# Supplementary Note: Interface Replacements in a Nanobody against a Vibrio CENP-V/GFA Domain-Containing Protein

## Starting design and its placement

The target was a CENP-V/GFA domain-containing protein from Vibrio, and the binder was a nanobody. All structures and binding effects described here were computed; none was measured.

Target sequence: MANTGKCLCGNVSLTVESVTGEVLACHCQSCRRWASGAFMPFNAGESIALDGVDSIKIHQSSDHGERAFCSNCGSSLYFFYKPDSTYMVSTGLFEDTSSFSLTKQIFTEEKPSFYELS

Starting binder sequence: DVQLVESGGGLVNPGGSLRLSCAASGRTISDDNVGWFRQAPGKEREFVVAINGGGRTLDAVSLEGRFTISRDNAKNTVYLQINSLRPEDTAVYYCASVTLSKRAIIIGRAKYEYWGQGTLVTVSS

Computed backbone of the complex, before any changes:
């Protein structure tokens, strides 16, 4: 349960081996177009388990990355970074966020000035 | 003594097709997640396609649907049909299996427990 997240409509469940507490915020334009803010995943490593695959759509958003989302409700699921074979899983899928801590921000040079993260 | 044995690799011309087989012994894989992976020279082993025990599949989007997985439980065997072959498909192809959940599809290489030795596919340039 604690290592399983669900999309907004519940059609997709995503299970990771462990939920690391280290959350990254990405401010690049692609992430902001996708998330309407920083995309804030955690590193789930090189393997994940997916239930509800009929409701999963994957978009190759660059040569290096794939973005998966629920085709019914639009929830972001993960960004797959091809060079490292790493699944960066959306923290928003998880109800229990008590172990999450924002530890890193990237592409801060692309962050618009209207918001700040501490 | 669990073994997965891939076969069916070889040299093909661009635009051709191949069917790879993954025969299992020492355990029944009918309820397993079975995945195909490939490793080109100098590159990391990458995910191609997987099938769960319920017959649901998920493939790598970059492969444009050219790779189809299927399962024959009577023969304890999984297949990979590769169509419209391109030189960049040249790689050693591996099958792998894991028993975690009948409903979930396991993607990525880290959770797979049993691996075959691989079969080489070479697409002439």
């Amino acid at each position: 349960m604690a290592n399983t997240g669900k999309c907004l409509c519940g059609n997709v469940s995503l299970t990771v081996e462990s939920v690391t507490g280290e959350v990254l915020a990405c401010h690049c334009q692609s992430c902001r177009r996708w998330a309407s803010g920083a995309f804030m995943p955690f590193n789930a490593g090189e393997s994940i388990a997916l239930d509800g695959v009929d409701s999963i759509k994957i978009h190759q958003s660059s040569d290096h990355g794939e973005r998966a989302f629920c085709s019914n409700c639009g929830s972001s699921l993960y960004f797959f970074y091809k060079p490292d074979s790493t699944y960066m899983v959306s923290t928003g899928l998880f109800e229990d966020t008590s172990s999450f801590s924002l530890t890193k921000q990237i592409f801060t040079e692309e962050k618009p000035s209207f918001y700040e993260l501490s | 003594d669990v073994q997965l044995v891939e076969s069916g690799g070889g040299l093909v011309n661009p635009g051709g097709s191949l069917r790879l087989s993954c025969a299992a012994s020492g355990r029944t894989i009918s309820d397993d997640n079975v995945g195909w992976f490939r490793q080109a020279p100098g590159k990391e082993r990458e995910f191609v396609v997987a099938i769960n025990g319920g017959g649901r599949t998920l493939d790598a989007v970059s492969l444009e649907g050219r790779f189809t997985i299927s399962r024959d439980n009577a023969k304890n065997t999984v297949y990979l049909q590769i169509n419209s072959l391109r030189p960049e498909d040249t790689a050693v192809y591996y099958c792998a299996s894991v028993t975690l959940s009948k409903r979930a599809i396991i993607i990525g290489r880290a959770k797979y427990e049993y691996w075959g030795q691989g079969t080489l596919v070479t697409v002439s340039s």

Residues are numbered sequentially along each chain as shown, not by an antibody scheme.

In the modelled complex, CDR3 of the binder ran along a target strand covering S47 to D51. Binder I107 sat at the centre, its side chain against target I48, L50, Y78 and Y87 and its backbone hydrogen-bonded to S47 and I48. On one side of it, binder R103 formed a salt bridge with target D51, I105 paired with L50 through backbone atoms and touched V53, and I106 rested on A49. On the other, the backbones of G108 and K111 hydrogen-bonded to S47, R109 held E46 by a salt bridge and a backbone pairing, and A110 lay against E46. CDR2 added R56, in a salt bridge with D54, and L58, against I58. Framework residue V61 covered I58, Q60 and E66.

## R103E/R109L

From what the model says, R103E/R109L likely diminishes binding, and by a large margin; the starting design remained the parent. Both arginines had faced acidic target residues, R103 at D51 and R109 at E46. The variant was not placed with confidence, so its new contacts cannot be read. A plausible reason is charge: glutamate would set a negative group near D51, while leucine could not form a salt bridge with E46.

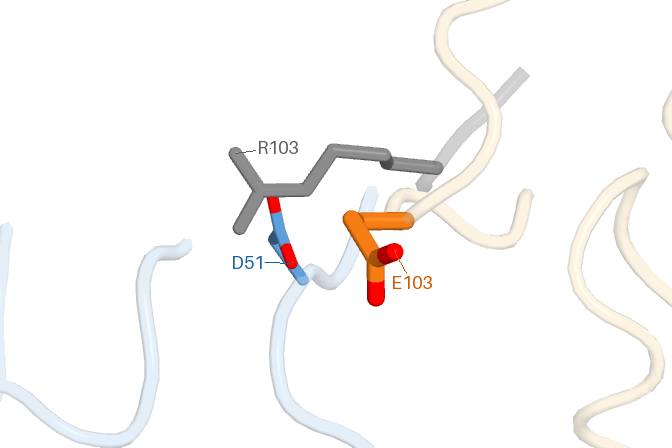
Binder replacement R103E near target D51, with the old side chain in gray, the new one in orange and the target residue in blue. The close-ups each come from a single predicted structure, whose polar contacts are dashed; the description keeps to bonds found in a majority of the models.

## R103S/A104T/I106V

Summary line: R103S/A104T/I106V and binding to the target. Predicted direction: upward. This candidate became the new parent. S103 gave up the salt bridge and made only slight contact with L50 and D51. T104, where alanine had made little contact, rested on A49 and hydrogen-bonded to D51, partly through its backbone. V106 touched A49 more lightly than isoleucine had. The new polar contacts of T104 may have offset the lost charge pair, although the three replacements were not separated.

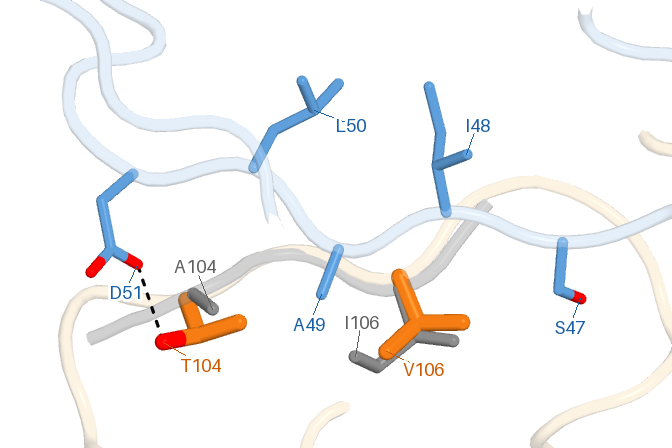
Binder replacements A104T and I106V beside the target strand from S47 to D51.

## I105L/K111L

Swapped into the parent, the I105L/K111L change was predicted to boost binding to the target, and it was carried forward. L105 kept the backbone pairing with L50 and the contact with V53. L111 kept its backbone hydrogen bond to S47 and spread its side-chain contact from S47 alone to E17, S47 and I48. Binder L58 also gained contact with V53. Leucine at 111 probably suited this surface because it is less polar than lysine and could cover more of it, but the share owed to each replacement is unknown.

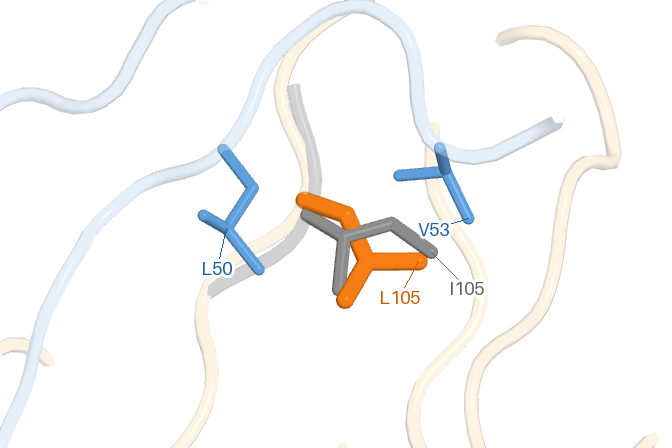
Binder replacement I105L near target L50 and V53.

## T104V/I107Q/G108T

The complex between the target and the T104V/I107Q/G108T variant was predicted to bind far less tightly than the parent, which was kept. In the parent, T104 hydrogen-bonded to D51, I107 filled the greasy site formed by I48, L50, Y78 and Y87, and the backbone of G108 hydrogen-bonded to S47 and Y87. The model gave no trustworthy placement for the replacements. Putting glutamine's polar amide among mostly hydrophobic neighbours is one likely cost.

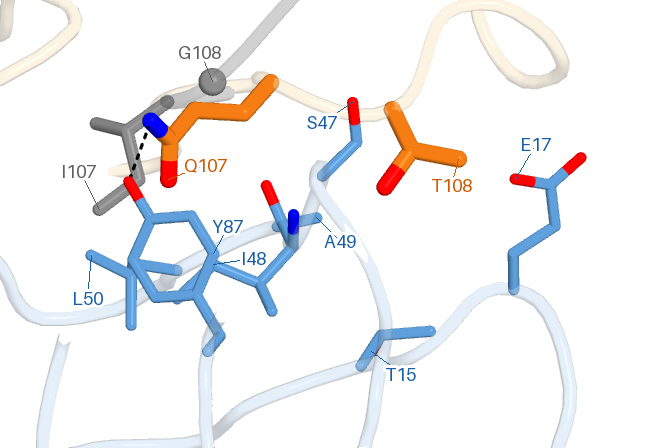
Binder replacements I107Q and G108T near target S47, I48, L50 and Y87.

## T104Q/G108D

Relative to the parent, T104Q/G108D was predicted to weaken the association with the target greatly, and the parent stood. Here I107 was untouched. The edits fell on T104, with its hydrogen bonds to D51, and on G108, whose backbone bonded to S47 and Y87. The new arrangement was again uncertain. Both side chains were larger than those they replaced, and aspartate also brought a negative charge close to a region containing E46; either could have contributed.

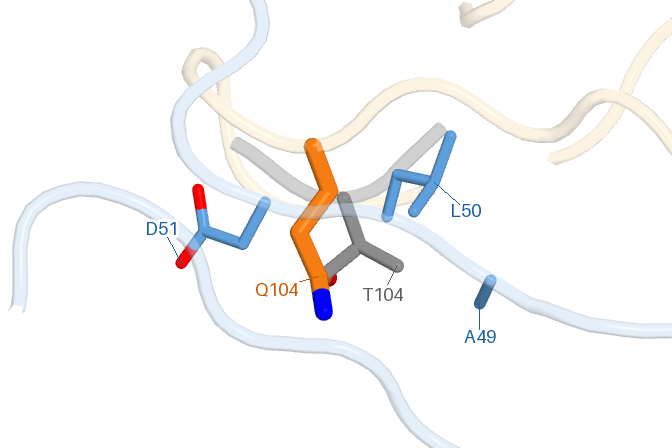
Binder replacement T104Q near target A49, L50 and D51.

## L58Y/G108I/R109K

After L58Y/G108I/R109K, the binder was predicted to bind much more loosely, so the parent was unchanged. L58 had lain against V53 and I58, while R109 had bonded to E46 through both charge and backbone and to S47 through its backbone. Lysine retains the positive charge of arginine, so loss of charge does not account for the result. The bulk added at G108 is a reasonable suspect, but without a dependable pose it remains unproven.

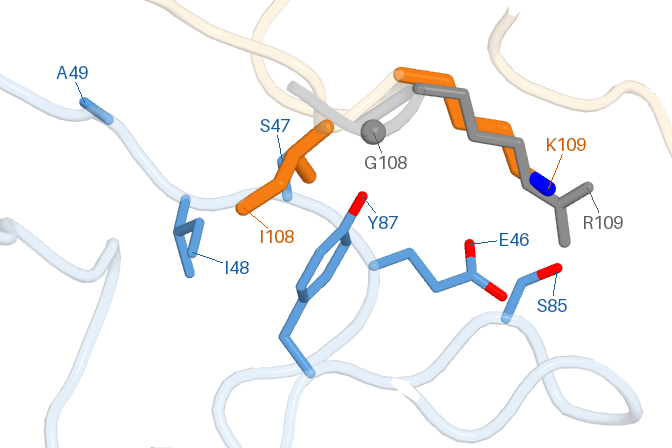
Binder replacements G108I and R109K near target E46, S47 and Y87, with the variant laid onto the earlier design's pose.

## T104S/L105I/A110V

From what the model says, T104S/L105I/A110V likely diminishes binding strongly; the parent was retained. This variant could be examined in contact detail. S104 preserved the hydrogen bonds to D51, and I105 preserved the L50 pairing and the V53 contact. V110 only grazed E17, E46 and S47, whereas A110 had rested on E46 and bonded to S47 through its backbone. Nearby, G108 lost its bond to Y87 and R109 its backbone pairing with E46. Valine's extra size may have disturbed this stretch, yet the modest contact changes do not fully explain so large a predicted drop.

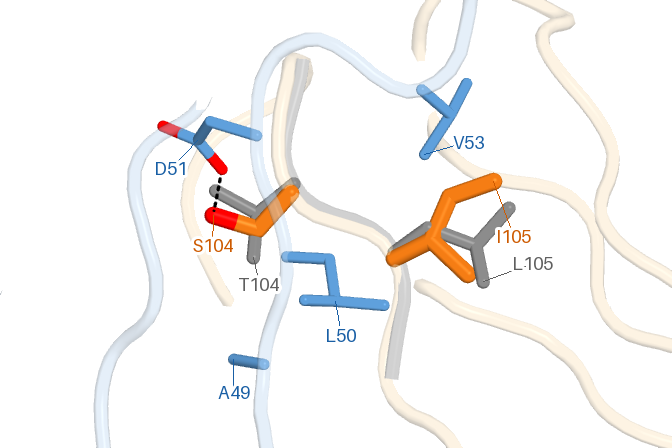
Binder replacements T104S and L105I near target A49, L50, D51 and V53.

## L105F/I107T

Summary line: L105F/I107T and binding to the target. Predicted direction: downward, by a large margin. The parent was kept. L105 had paired with L50 and touched V53, and I107 had occupied the hydrophobic centre of the interface. Threonine is smaller and more polar than isoleucine, which likely suits I48, L50, Y78 and Y87 poorly. Phenylalanine at 105 was also much larger than leucine, and the uncertain model cannot divide the blame.

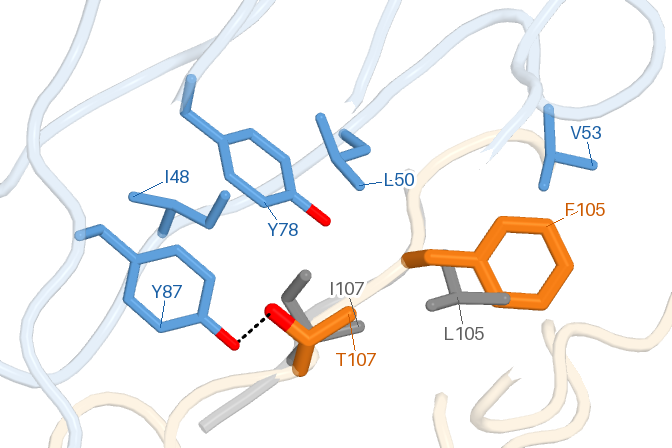
Binder replacements L105F and I107T near target I48, L50, V53, Y78 and Y87.

## L58F/I107L/G108F

Swapped into the parent, the L58F/I107L/G108F change was predicted to impair binding to the target severely, and it was not carried forward. All three incoming side chains were hydrophobic, so greasiness alone was evidently not enough. L58 had met V53 and I58, I107 the central site, and G108 the backbone bonds to S47 and Y87. No reliable pose emerged. Phenylalanine in place of glycine was the largest increase in size and may have been hard to accommodate.

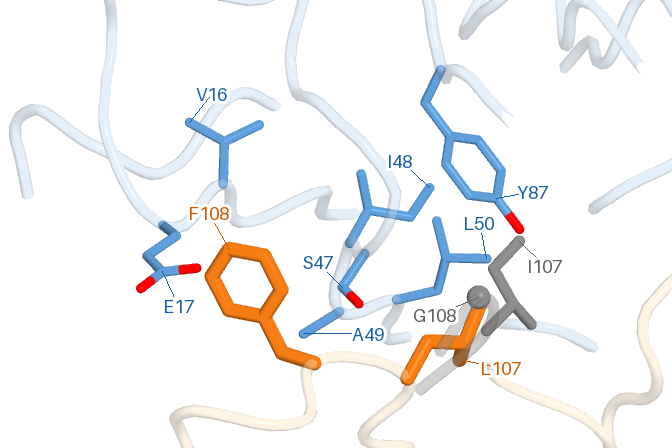
Binder replacements I107L and G108F near target S47, I48, L50 and Y87.

## L105I/G108L/L111I

The complex between the target and the L105I/G108L/L111I variant was predicted to bind far less tightly than the parent, which remained in place. Isoleucine at 105 had already been accommodated in the starting design. L111 had covered E17, S47 and I48, and isoleucine there kept the same hydrophobic character and size but changed the shape. Replacing glycine at 108 with a bulky leucine was the most drastic step and a likely contributor, though the new contacts could not be resolved.

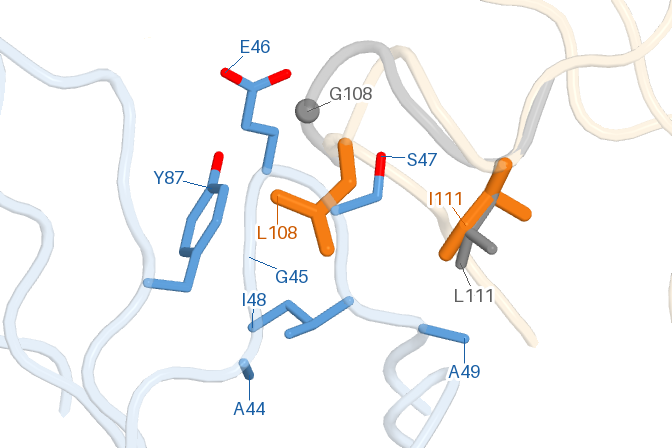
Binder replacements G108L and L111I near target E46, S47, I48 and Y87, with the variant laid onto the earlier design's pose.

## T104I/V106I/L111V

Relative to the parent, T104I/V106I/L111V was predicted to weaken the association with the target greatly, and the parent held. I104 rested on D51 but lost the hydrogen bonds that T104 had made to it. I106 regained firm contact with A49. V111 still touched E17 and S47 but lost I48 and the backbone bond to S47. A purely hydrophobic side chain beside the acidic D51 was probably a poor exchange for threonine, with the smaller V111 perhaps adding to the loss.

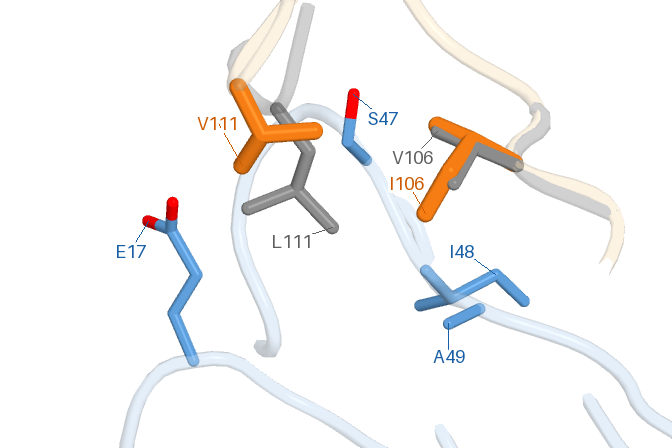
Binder replacements V106I and L111V near target E17, S47, I48 and A49.

## N33S/L100V/K102S

After N33S/L100V/K102S, the binder was predicted to bind more tightly, and this candidate became the parent. None of the three positions had a steady target contact before or after the change. Some backbone hydrogen bonds even disappeared: T104 to D51, and R109 and A110 to S47. T104 nevertheless kept a hydrogen bond to D51. The contacts therefore do not explain the predicted gain; an indirect effect on the loops is possible but was not shown.

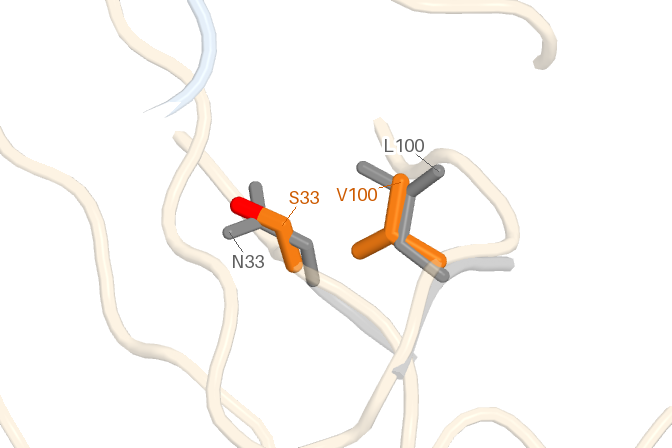
Binder replacements N33S and L100V, with no target residue close enough to be drawn.

## S103G/I107V

From what the model says, S103G/I107V likely has no effect on binding, and the parent was retained. G103 lost the hydrogen bond S103 had made to D51, leaving only slight contact with L50 and D51. V107 kept both backbone interactions, with S47 and I48, and its side chain still met I48, L50 and Y87, though no longer Y78. Valine, like isoleucine, is hydrophobic and only slightly smaller, which probably explains why the centre tolerated it.

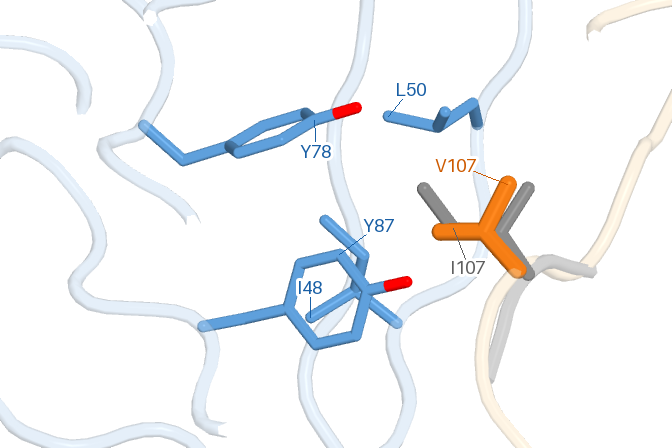
Binder replacement I107V near target I48, L50, Y78 and Y87.

## I107M/G108H

Summary line: I107M/G108H and binding to the target. Predicted direction: downward, by a large margin. The parent was unchanged. Methionine is hydrophobic, so polarity at 107 is not an obvious fault. Histidine, however, put a sizeable ring where G108 had none, at the point where the backbone bonded to S47 and Y87. That bulk may have been costly, but no confident placement was available to test the idea.

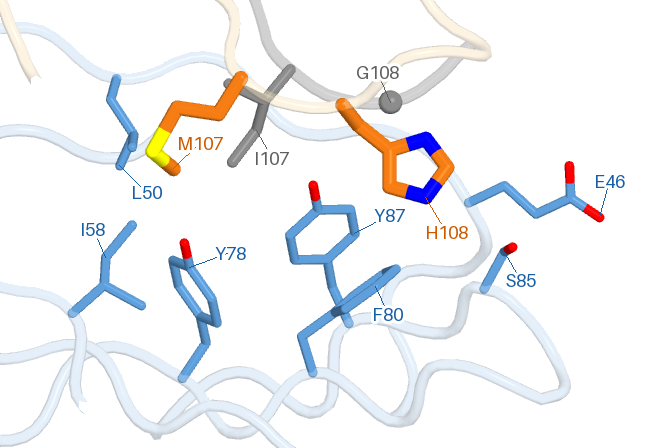
Binder replacements I107M and G108H near target E46, L50, Y78 and Y87.

## R56F/R109S/L111A

Swapped into the parent, the R56F/R109S/L111A change was predicted to impair binding to the target, and it was not adopted. F56 still lay against D54 but lost the salt bridge. S109 lost both the salt bridge and the backbone pairing with E46, making only faint contact with E46 and S47. A111 kept its backbone bond to S47 but lost the side-chain contacts with E17, S47 and I48. The removal of two positive charges facing acidic residues, together with a smaller side chain at 111, fits the predicted loss.

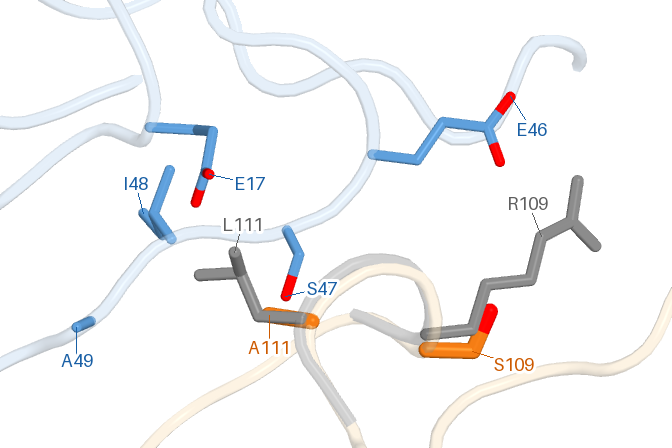
Binder replacements R109S and L111A near target E17, E46, S47 and I48.

## Final design

The best design was therefore the N33S/L100V/K102S candidate, which also carried R103S, A104T, I105L, I106V and K111L. It was predicted to bind far better than the starting design.

Final binder sequence: DVQLVESGGGLVNPGGSLRLSCAASGRTISDDSVGWFRQAPGKEREFVVAINGGGRTLDAVSLEGRFTISRDNAKNTVYLQINSLRPEDTAVYYCASVTVSSSTLVIGRALYEYWGQGTLVTVSS

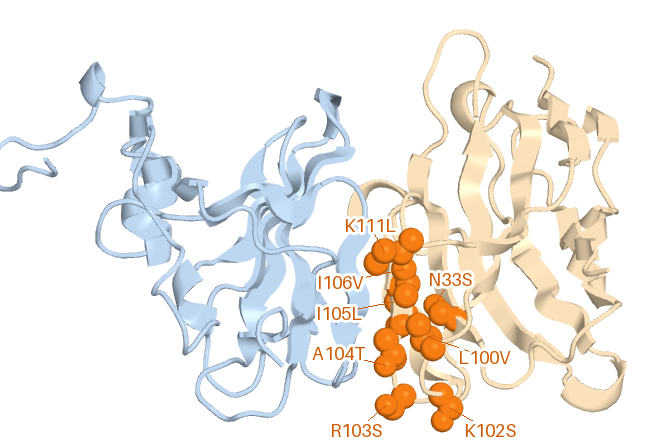
The whole final complex, with the target in pale blue, the binder in pale orange and the side chains that differ from the start as orange spheres.

## What this target wants from a binder

The predictions favor a CDR3 that follows the target strand from S47 to D51 with a hydrophobic centre and polar or charged contacts around it. At binder position 107, isoleucine suits I48, L50, Y78 and Y87, and valine appeared to serve about equally well when tried together with S103G. Glutamine, threonine, leucine and methionine appeared only in losing combinations, so none was condemned alone. Glycine is the safest choice at 108: every larger residue tried there accompanied a large predicted loss, although always with other replacements.

Near D51, the predictions favor a small polar residue at 104, threonine above all, and do not require a positive charge at 103, where serine served well. Glutamate at 103 is best avoided. At 109, arginine matches the acidic E46; leucine, serine and even lysine occurred only in weaker candidates. Arginine at 56 likewise matches D54, though its loss was tested only alongside others.

Leucine is favored at 111, where it covers E17, S47 and I48, and at 105, where isoleucine was also workable in the starting design. Leucine at 58 suits V53 and I58, while its aromatic replacements were never tested alone. Alanine at 110 is the cautious choice beside E46. Finally, the predicted gain from N33S/L100V/K102S suggests that positions away from the target can matter, for reasons the contacts do not reveal.